User: What is the starting design, and how does it sit on its target?

The target is a PPOX class F420-dependent oxidoreductase from Chloroflexota: MADPWASLKGAKYISLTTFRKNGTPVPTPVWFAELDSRVVVYTLDNSGKIKRIRNNAHVELAASDARGTIQGPKLQGSASIIPAGQAQRLEAALNRKYPWKRLFNLFARIRRTPRVYLDISSAS

The binder is a nanobody, numbered sequentially along its chain: QVQLQESGGGLVQAGSSLRLACAATGSLFSLYNMGWYRQAPGKQRGMVAIILRSGLTYYADSVKGRFTISRDNAKNTVYLQMNSLKPEDTATYYCHALRLLNENSFDAFEQYWGQGTQVTVSS

Predicted structure:
């Protein structure tokens, strides 16, 4: 298939699974957007997801609801952490998809909490 | 679960000061980010000032240096001190409370609005 992310069309959330060093999967529901045939995700630099991805860039993802209930097939990906200066296009894609994100971006800026973006490519 | 009641509005002359208060009833006030918004006739509701649960503040450019937001968690109250009022500040002022339920899901939050208090600044 030409689109490895076809099952994500119309989904509001994905369940993003990252892995501990011992291989234990840790799924969390997250906001996502598609950009240039990539999946982009917002999170905080101090999150457990970022620590796990720095150790193991392999991730799994599936369409889900806000509670993490899986609504589509499990897909494989490789996550890259995008530095703040390169994240403007990723942030814009998420802002277009989620109406309240601008206010939450402002909250993060007020707190001076480092925001981090993931750029997920298909692992094929 | 949170009810908000604004007070302190009124009719004043340009250059005057007013202090708005927003009393909250309900549980867990200290967990809420609070804010003041305003809406003039024919305009969209706009942010005036925000105070996070941590006490950190943010202001619209049009009010910086004139307005001060503060909170008193012991009294479940947020305040807006408005100095050097201008006719352009004429609006209905609304108190807003917002609590994030999940930082990974930007639509998982609770929010509440007050009914508003009128501030009118004459020339």
């Amino acid at each position: 298939m030409a689109d490895p992310w076809a099952s994500l069309k119309g989904a509001k959330y994905i369940s993003l699974t990252t892995f501990r060093k011992n291989g234990t999967p840790v799924p969390t529901p997250v906001w996502f957007a598609e950009l240039d045939s990539r999946v982009v995700v917002y999170t905080l630099d101090n999150s457990g997801k970022i620590k796990r991805i720095r150790n193991n860039a392999h991730v799994e993802l599936a369409a889900s609801d806000a509670r993490g209930t899986i609504q589509g097939p499990k897909l494989q990906g490789s996550a890259s952490i995008i530095p703040a200066g390169q994240a403007q296009r990723l942030e814009a894609a998420l802002n277009r998809k989620y109406p309240w994100k601008r206010l939450f971006n402002l909250f993060a800026r007020i707190r001076r909490t480092p925001r981090v973006y993931l750029d997920i490519s298909s692992a094929s | 679960q949170v009810q908000l009641q604004e007070s302190g509005g009124g009719l004043v002359q340009a250059g005057s000061s007013l202090r708005l208060a927003c009393a909250a009833t309900g549980s867990l006030f200290s967990l809420y980010n609070m804010g003041w918004y305003r809406q003039a006739p024919g305009k969209q509701r706009g942010m005036v000032a925000i105070i996070l649960r941590s006490g950190l503040t943010y202001y619209a450019d049009s009010v910086k240096g004139r307005f001060t937001i503060s909170r008193d968690n012991a009294k479940n109250t947020v305040y807006l001190q408005m100095n050097s009022l201008k006719p352009e500040d004429t609006a209905t002022y609304y108190c807003h409370a917002l609590r994030l339920l999940n930082e990974n899901s930007f639509d998982a939050f609770e929010q509440y609005w007050g009914q508003g208090t009128q501030v009118t600044v004459s020339s």

Model: The prediction finds no reliable placement for it. All structures and binding effects here are computed estimates that only experiments could confirm.

User: Will the target be bound less tightly after the binder substitutions S54D/L98M/N104D?

Model: No, more tightly, the prediction says, and a defined pose appears. In CDR2, Asp54 forms a salt bridge with target Arg111. In CDR3, Asp104 pairs with target Lys49 and hydrogen-bonds to Thr43, while Met98 lies against the target's helical patch of Trp100, Leu103, Phe104 and Phe107. Each suits its surroundings, though their contributions cannot be separated. This becomes the best design so far.

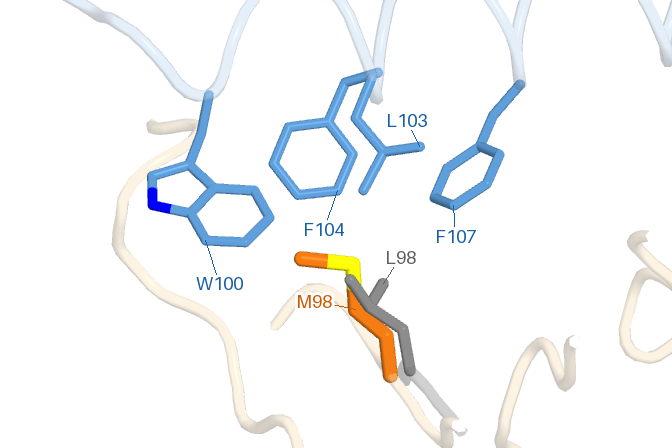
L98M beside target Trp100, Leu103, Phe104 and Phe107, with the old side chain gray, the new one orange and target residues blue. The close-ups each come from a single predicted structure, whose polar contacts are dashed; the description keeps to bonds found in a majority of the models.

User: Does L100F/S105Y/F106Y make the association less stable?

Model: Yes, it is predicted to be less stable, with no dependable pose. Binder Leu100 and Phe106 previously touched target Phe104, and Ser105 only grazed the surface around target Val30. All three side chains grow, so crowding is possible, but the culprit is unclear.

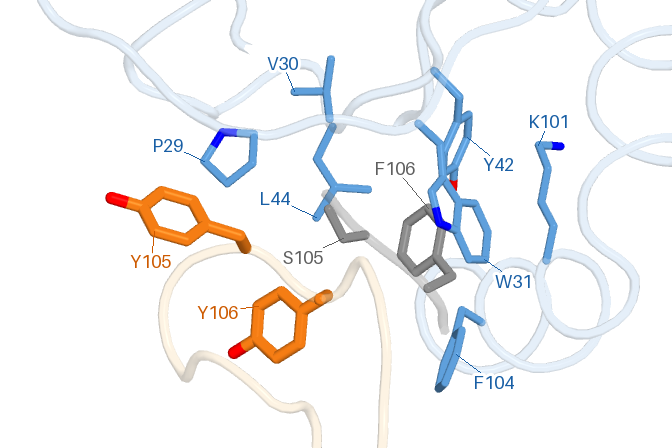
F106Y and S105Y in a superposition near target Val30, Trp31, Tyr42 and Phe104.

User: Is the T57W/E103D/F106Y mutant a stronger or weaker binder than the best design so far?

Model: Stronger, as modelled, and it is carried forward. Phe106 lay against target Trp31, Tyr42 and Phe104, whereas Tyr106 meets Leu44, Phe104 and Phe107. Binder His96 also gains target Trp100. Trp57, like the threonine before it, only brushes target Ile110, and Asp103 just reaches target Leu44. The resettled ring may help, but it is not tested alone.

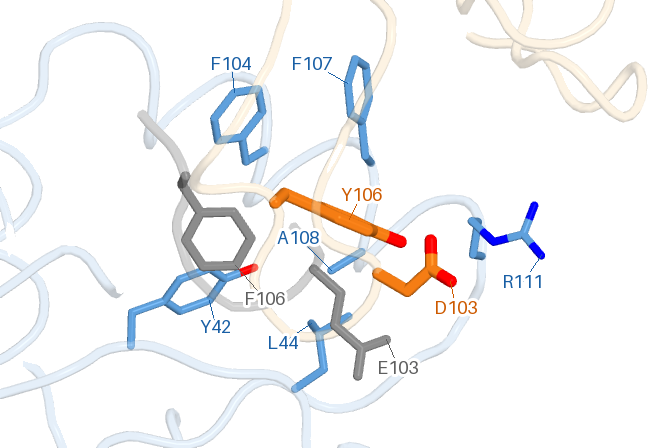
F106Y and E103D in a superposition near target Tyr42, Leu44, Phe104 and Phe107.

User: Will Y58V/L100F loosen the hold on the target?

Model: No, binding is predicted to be far tighter, making this the best design so far. Val58 keeps target Leu106 but gives up Ile110, and Phe100 covers target Phe104 and Phe107, as leucine did. Binder Tyr37, Ile50 and Leu101 gain target Trp100, Leu103 and Ala66, respectively, while some other contacts lapse. A smaller residue at 58 and an aromatic one at 100 may together let the surfaces fit better.

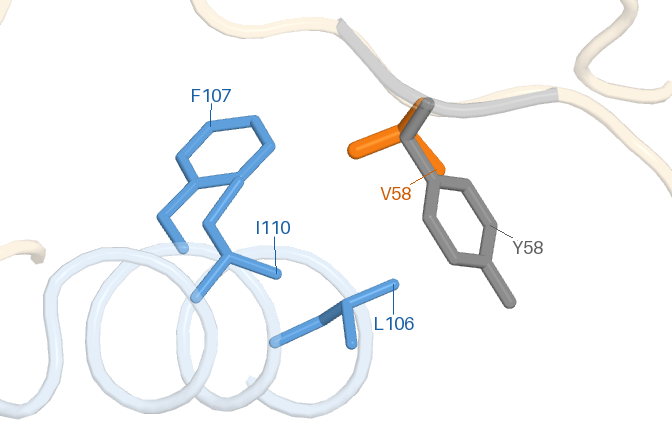
Y58V in a superposition beside target Leu106, Phe107 and Ile110.

User: Does W57T/V58G/Y106F destabilize the complex?

Model: Yes, greatly, in the prediction. Gly58 has no side chain to cover target Leu106. Phe106 retains target Leu44 and Phe104 but loses the tyrosine's hydrogen bond to Arg111, its backbone bond to Tyr42 and its packing on Phe107 and Ala108. Position 57 stays peripheral. Either set of losses could matter.

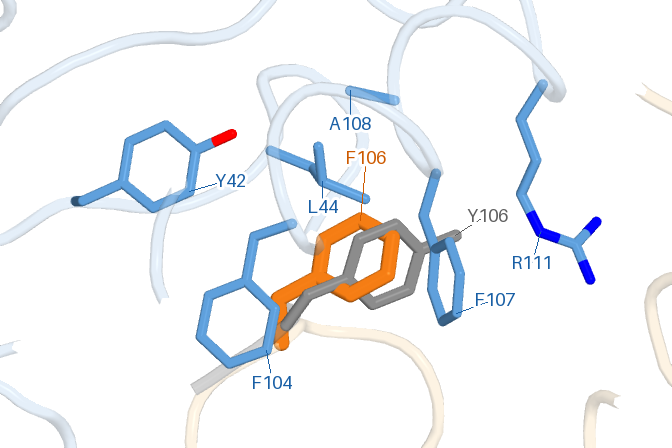
Y106F among target Tyr42, Leu44, Phe104, Phe107 and Arg111.

User: Is I50V/S105Y stronger or weaker than the best design so far?

Model: Far weaker by prediction, with no trustworthy placement. Binder Ile50 packed against target Leu103 and Phe107, and Ser105 against target Thr43. Valine shortens a hydrophobic contact, while tyrosine puts a large ring where a small residue fitted.

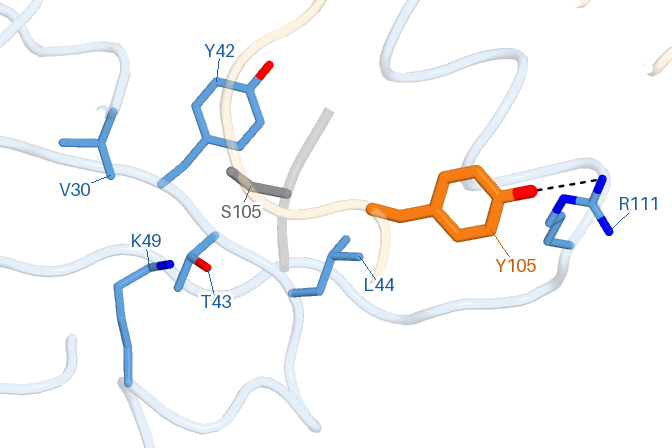
S105Y near target Tyr42, Thr43, Leu44 and Lys49.

User: Will the target be held less tightly after I50V/L52H/D54E?

Model: Yes, much less tightly, as computed. Val50 loses target Leu103, and His52 loses the leucine's contact with target Arg111, though both keep Phe107. Glu54 preserves the negative charge but not the salt bridge to target Arg111, suggesting that reach matters too. Farther away, binder Asp104 loses its backbone bond with target Leu44.

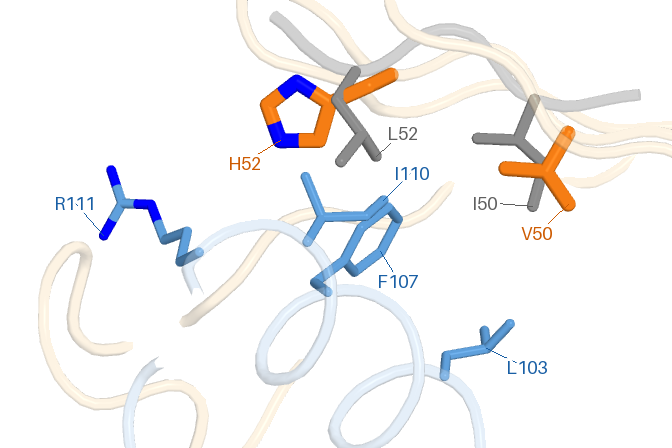
L52H and I50V beside target Leu103, Phe107, Ile110 and Arg111.

User: Does N102T/Y106R/D107E make the association less stable?

Model: Yes, far less stable in the model, which no longer settles on a pose. Binder Asn102 and Asp107 hydrogen-bonded to the backbone of target Pro29 and Trp31, respectively, and Tyr106 bonded to target Tyr42 and Arg111. With all three changed, no single substitution can be blamed.

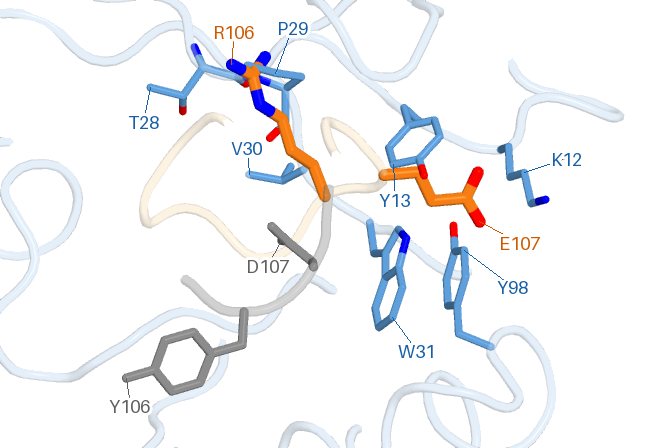
Y106R and D107E in a superposition near target Tyr13, Pro29, Val30 and Trp31.

User: Is S105Y alone stronger or weaker than the best design so far?

Model: Far weaker, with no reliable pose predicted. Serine sat against target Thr43, and there is probably no room there for a ring. This substitution could by itself account for the setbacks in the earlier mutants carrying it.

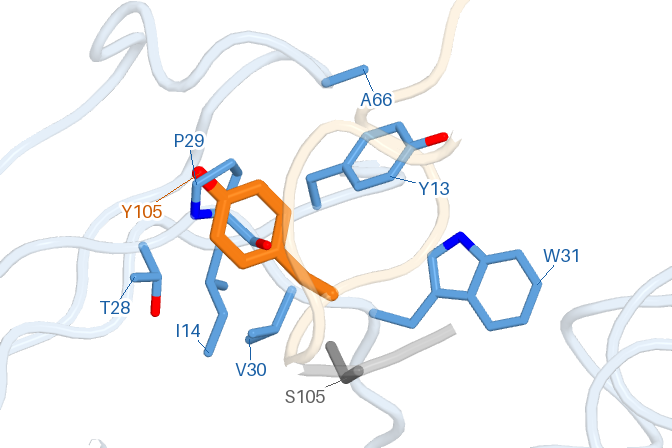
S105Y in a superposition near target Tyr13, Pro29, Val30 and Trp31.

User: Will the target be bound less tightly after D107E alone?

Model: Yes, the predicted loss is large. Glu107 still rests on target Val30 and Trp31, but the hydrogen bond to Trp31's backbone gives way to one between its own backbone and target Tyr13. Binder Asn102 loses its bond to target Pro29, and Asp104 its bonds to target Thr43 and Leu44. One extra methylene apparently displaces the neighboring loop.

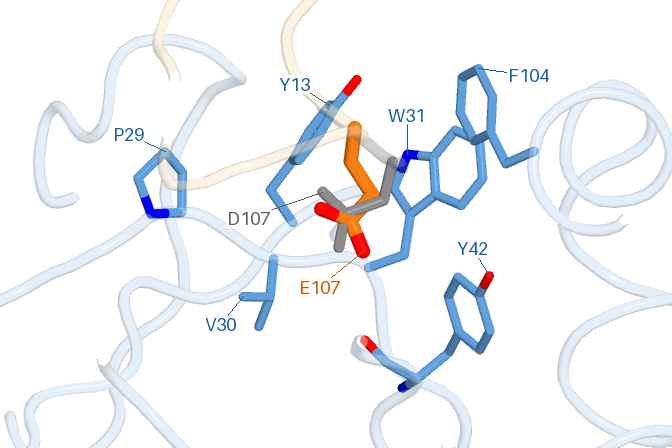
D107E beside target Tyr13, Pro29, Val30 and Trp31.

User: Does L56H/D104N/Y106S destabilize the association?

Model: Yes, the computed stability falls sharply. His56 touches target Ile110, as leucine did. Asp104 made hydrogen bonds with target Thr43, Leu44 and Gly48, but Asn104 merely grazes Leu44. Ser106 touches only target Tyr42, giving up the ring's broad packing. CDR3 seems to lose its anchoring along this target strand.

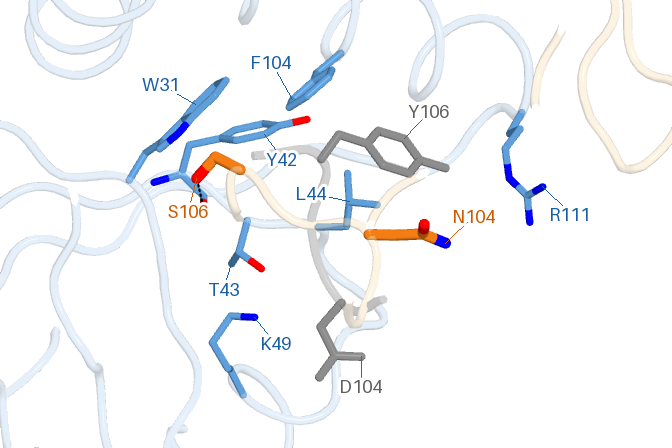
Y106S and D104N near target Tyr42, Thr43, Leu44 and Lys49.

User: Is F100L/Y106M/A108E stronger or weaker than the best design so far?

Model: Far weaker, the prediction says, and its placement is uncertain. The mutant removes both binder rings at 100 and 106, which packed on target Phe104 and Phe107. It also puts a long, charged side chain where Ala108 rested against target Tyr13. Lost packing and crowding are both plausible causes.

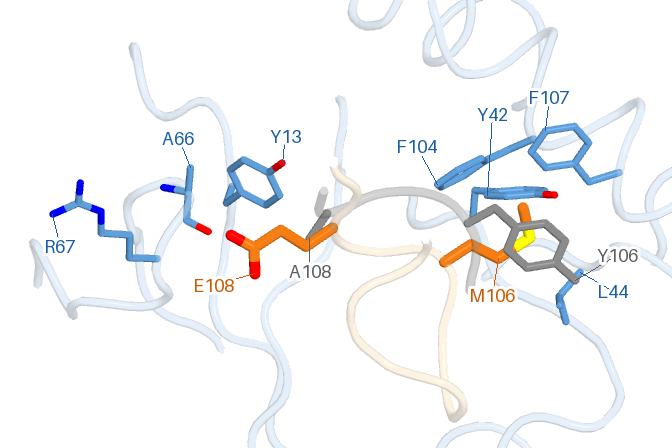
Y106M and A108E near target Tyr13, Leu44, Phe104 and Phe107.

User: Will F100I/L101Y/N102S loosen binding?

Model: Yes, greatly, as modelled. Tyr101 keeps target Ala66 and adds a hydrogen bond to Arg67. However, Ile100 loses target Phe107, and Ser102 loses the bond to target Pro29. The backbone bonds from binder Asp104 and Tyr106 to the target strand also disappear, so one local gain seems unable to offset a disturbed loop.

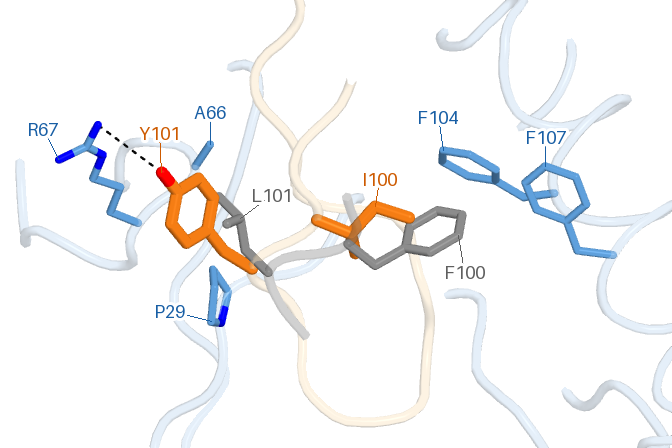
L101Y and F100I beside target Ala66, Arg67, Phe104 and Phe107.

User: Does W57T/S105Y make the complex less stable?

Model: Yes, far less stable, and no convincing pose is predicted. Binder Trp57 only skimmed target Ile110, while Ser105 fitted against target Thr43. Since S105Y is so damaging alone, this says little about position 57.

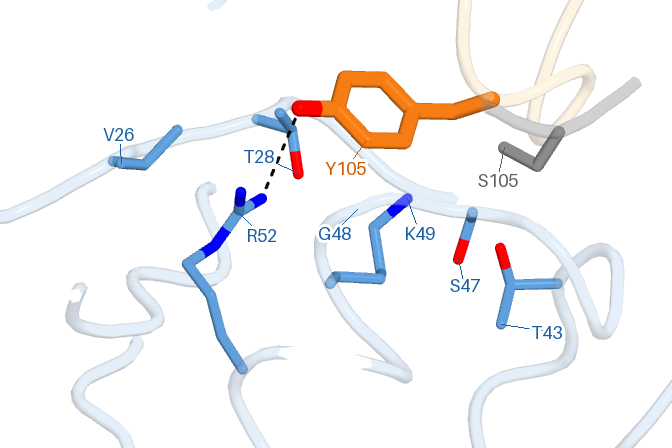
S105Y near target Thr43, Ser47, Gly48 and Lys49.

User: Is L52V/D104A/F109I stronger or weaker than the best design so far?

Model: Far weaker by prediction, without a settled pose. Binder Leu52 lay on target Phe107 and Arg111, and Phe109 on target Trp31, Trp100 and Phe104. Both shrink, while Ala104 lacks the carboxylate that bonded to target Gly48's backbone. Any of these could be responsible.

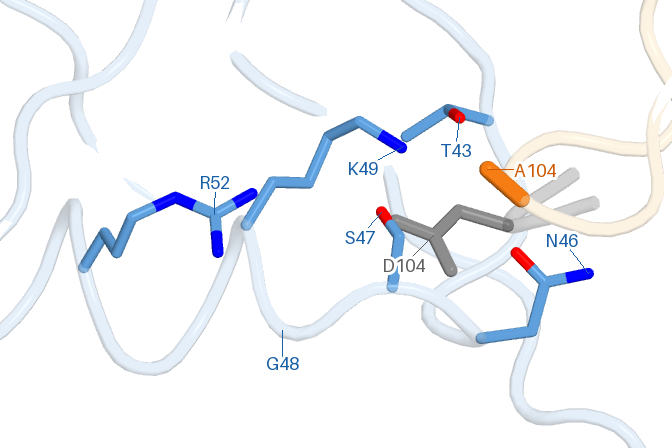
D104A near target Thr43, Ser47, Gly48 and Lys49.

User: Will the target be bound less tightly after L52I/D107N/F109L?

Model: Yes, much less tightly in the model, with no dependable placement. The substitutions look mild, but Ile52 moves a branch point beside target Phe107, Asn107 removes the charge beside target Trp31's backbone, and Leu109 takes a ring out of an aromatic cluster. Their effects cannot be told apart.

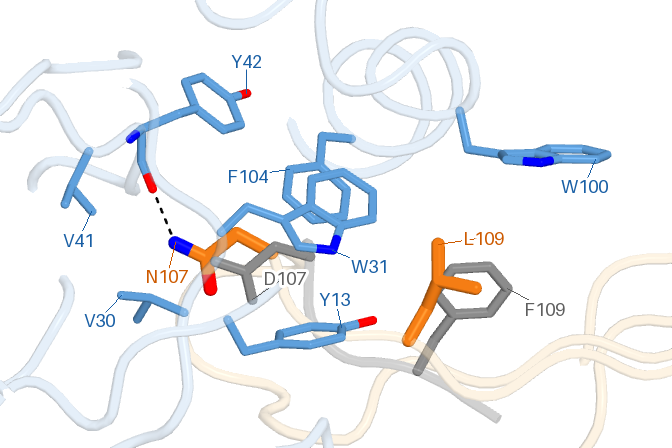
D107N and F109L near target Val30, Trp31, Trp100 and Phe104.

User: Does L101T/S105G/F109W make the association less stable?

Model: Yes, it is predicted to be far less stable, despite new contacts. Thr101 adds a hydrogen bond to target Ala66, and Trp109 adds target Tyr13 and Leu103. But Gly105 only skims target Thr43, and binder Ile50, Leu56 and His96 lose target Phe107, Ile110 and Trp100, respectively. The larger ring or the more flexible loop may shift the binder on the helix.

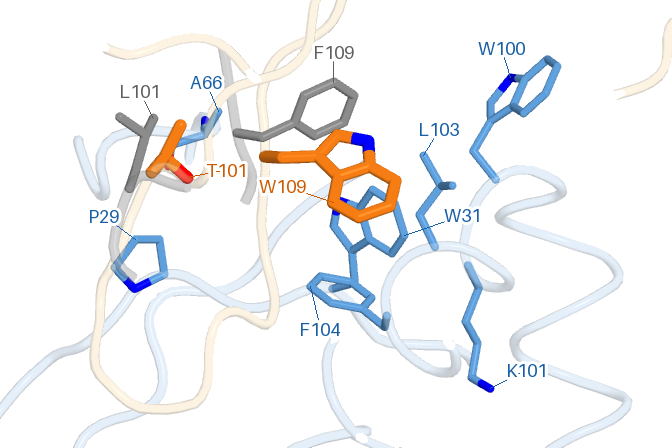
F109W and L101T near target Trp31, Ala66, Trp100 and Phe104.

User: Is Y106R alone stronger or weaker than the best design so far?

Model: Stronger, as predicted, and it is kept. Arg106 retains the backbone bond to target Tyr42 and the packing on Leu44, but loses the ring's other contacts and sits near the like charge of target Arg111. That does not explain a gain. The benefit may come from binder Ser105, which now hydrogen-bonds to target Tyr42, Thr43 and Lys49. The earlier N102T/Y106R/D107E mutant therefore probably suffered from its other substitutions.

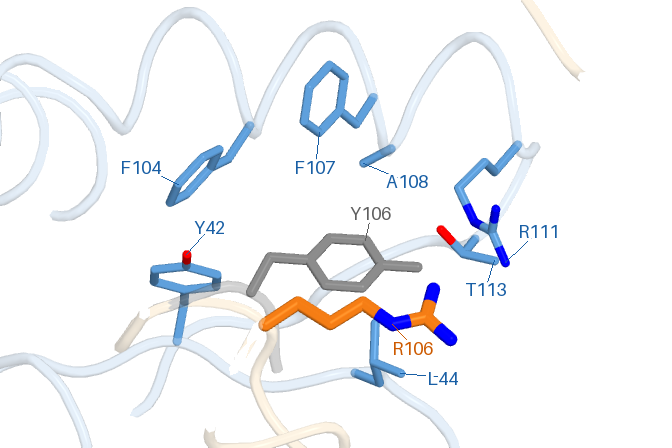
Y106R near target Tyr42, Leu44, Phe107 and Arg111.

User: Which design is best overall?

Model: That mutant, which is predicted to bind far better than the start, with a well-defined interface. It carries S54D/T57W/Y58V/L98M/L100F/E103D/N104D/F106R.

Its sequence is: QVQLQESGGGLVQAGSSLRLACAATGSLFSLYNMGWYRQAPGKQRGMVAIILRDGLWVYADSVKGRFTISRDNAKNTVYLQMNSLKPEDTATYYCHAMRFLNDDSRDAFEQYWGQGTQVTVSS

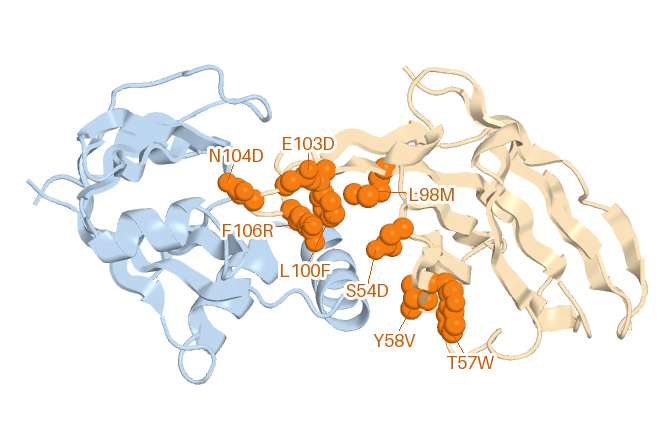
The final complex, with the target pale blue, the binder pale orange and side chains that differ from the start shown as orange spheres.

User: What does this target want from a binder?

Model: The predictions favor hydrophobic cover for the target helix from Trp100 to Ile110. Binder Ile50, Leu52, Val58, Met98, Phe100 and Phe109 supply it, with Tyr37, His96 and Trp113 gathered around target Trp100.

They also favor a precisely fitted polar CDR3: Asn102 at target Pro29, Asp104 and a small Ser105 at target Thr43 and Lys49, and a short Asp107 at target Trp31. Position 106 does well with tyrosine and better with arginine, both keeping a backbone bond to target Tyr42. Acidic binder residues 54, 104 and 110 pair with target Arg111, Lys49 and Arg67, respectively.

The clearest things to avoid are tyrosine at binder position 105 and glutamate at 107, each harmful alone in the predictions. Trimming the hydrophobic side chains or replacing Asp54 or Asp104 also looks unfavorable, though that evidence comes only from combined substitutions.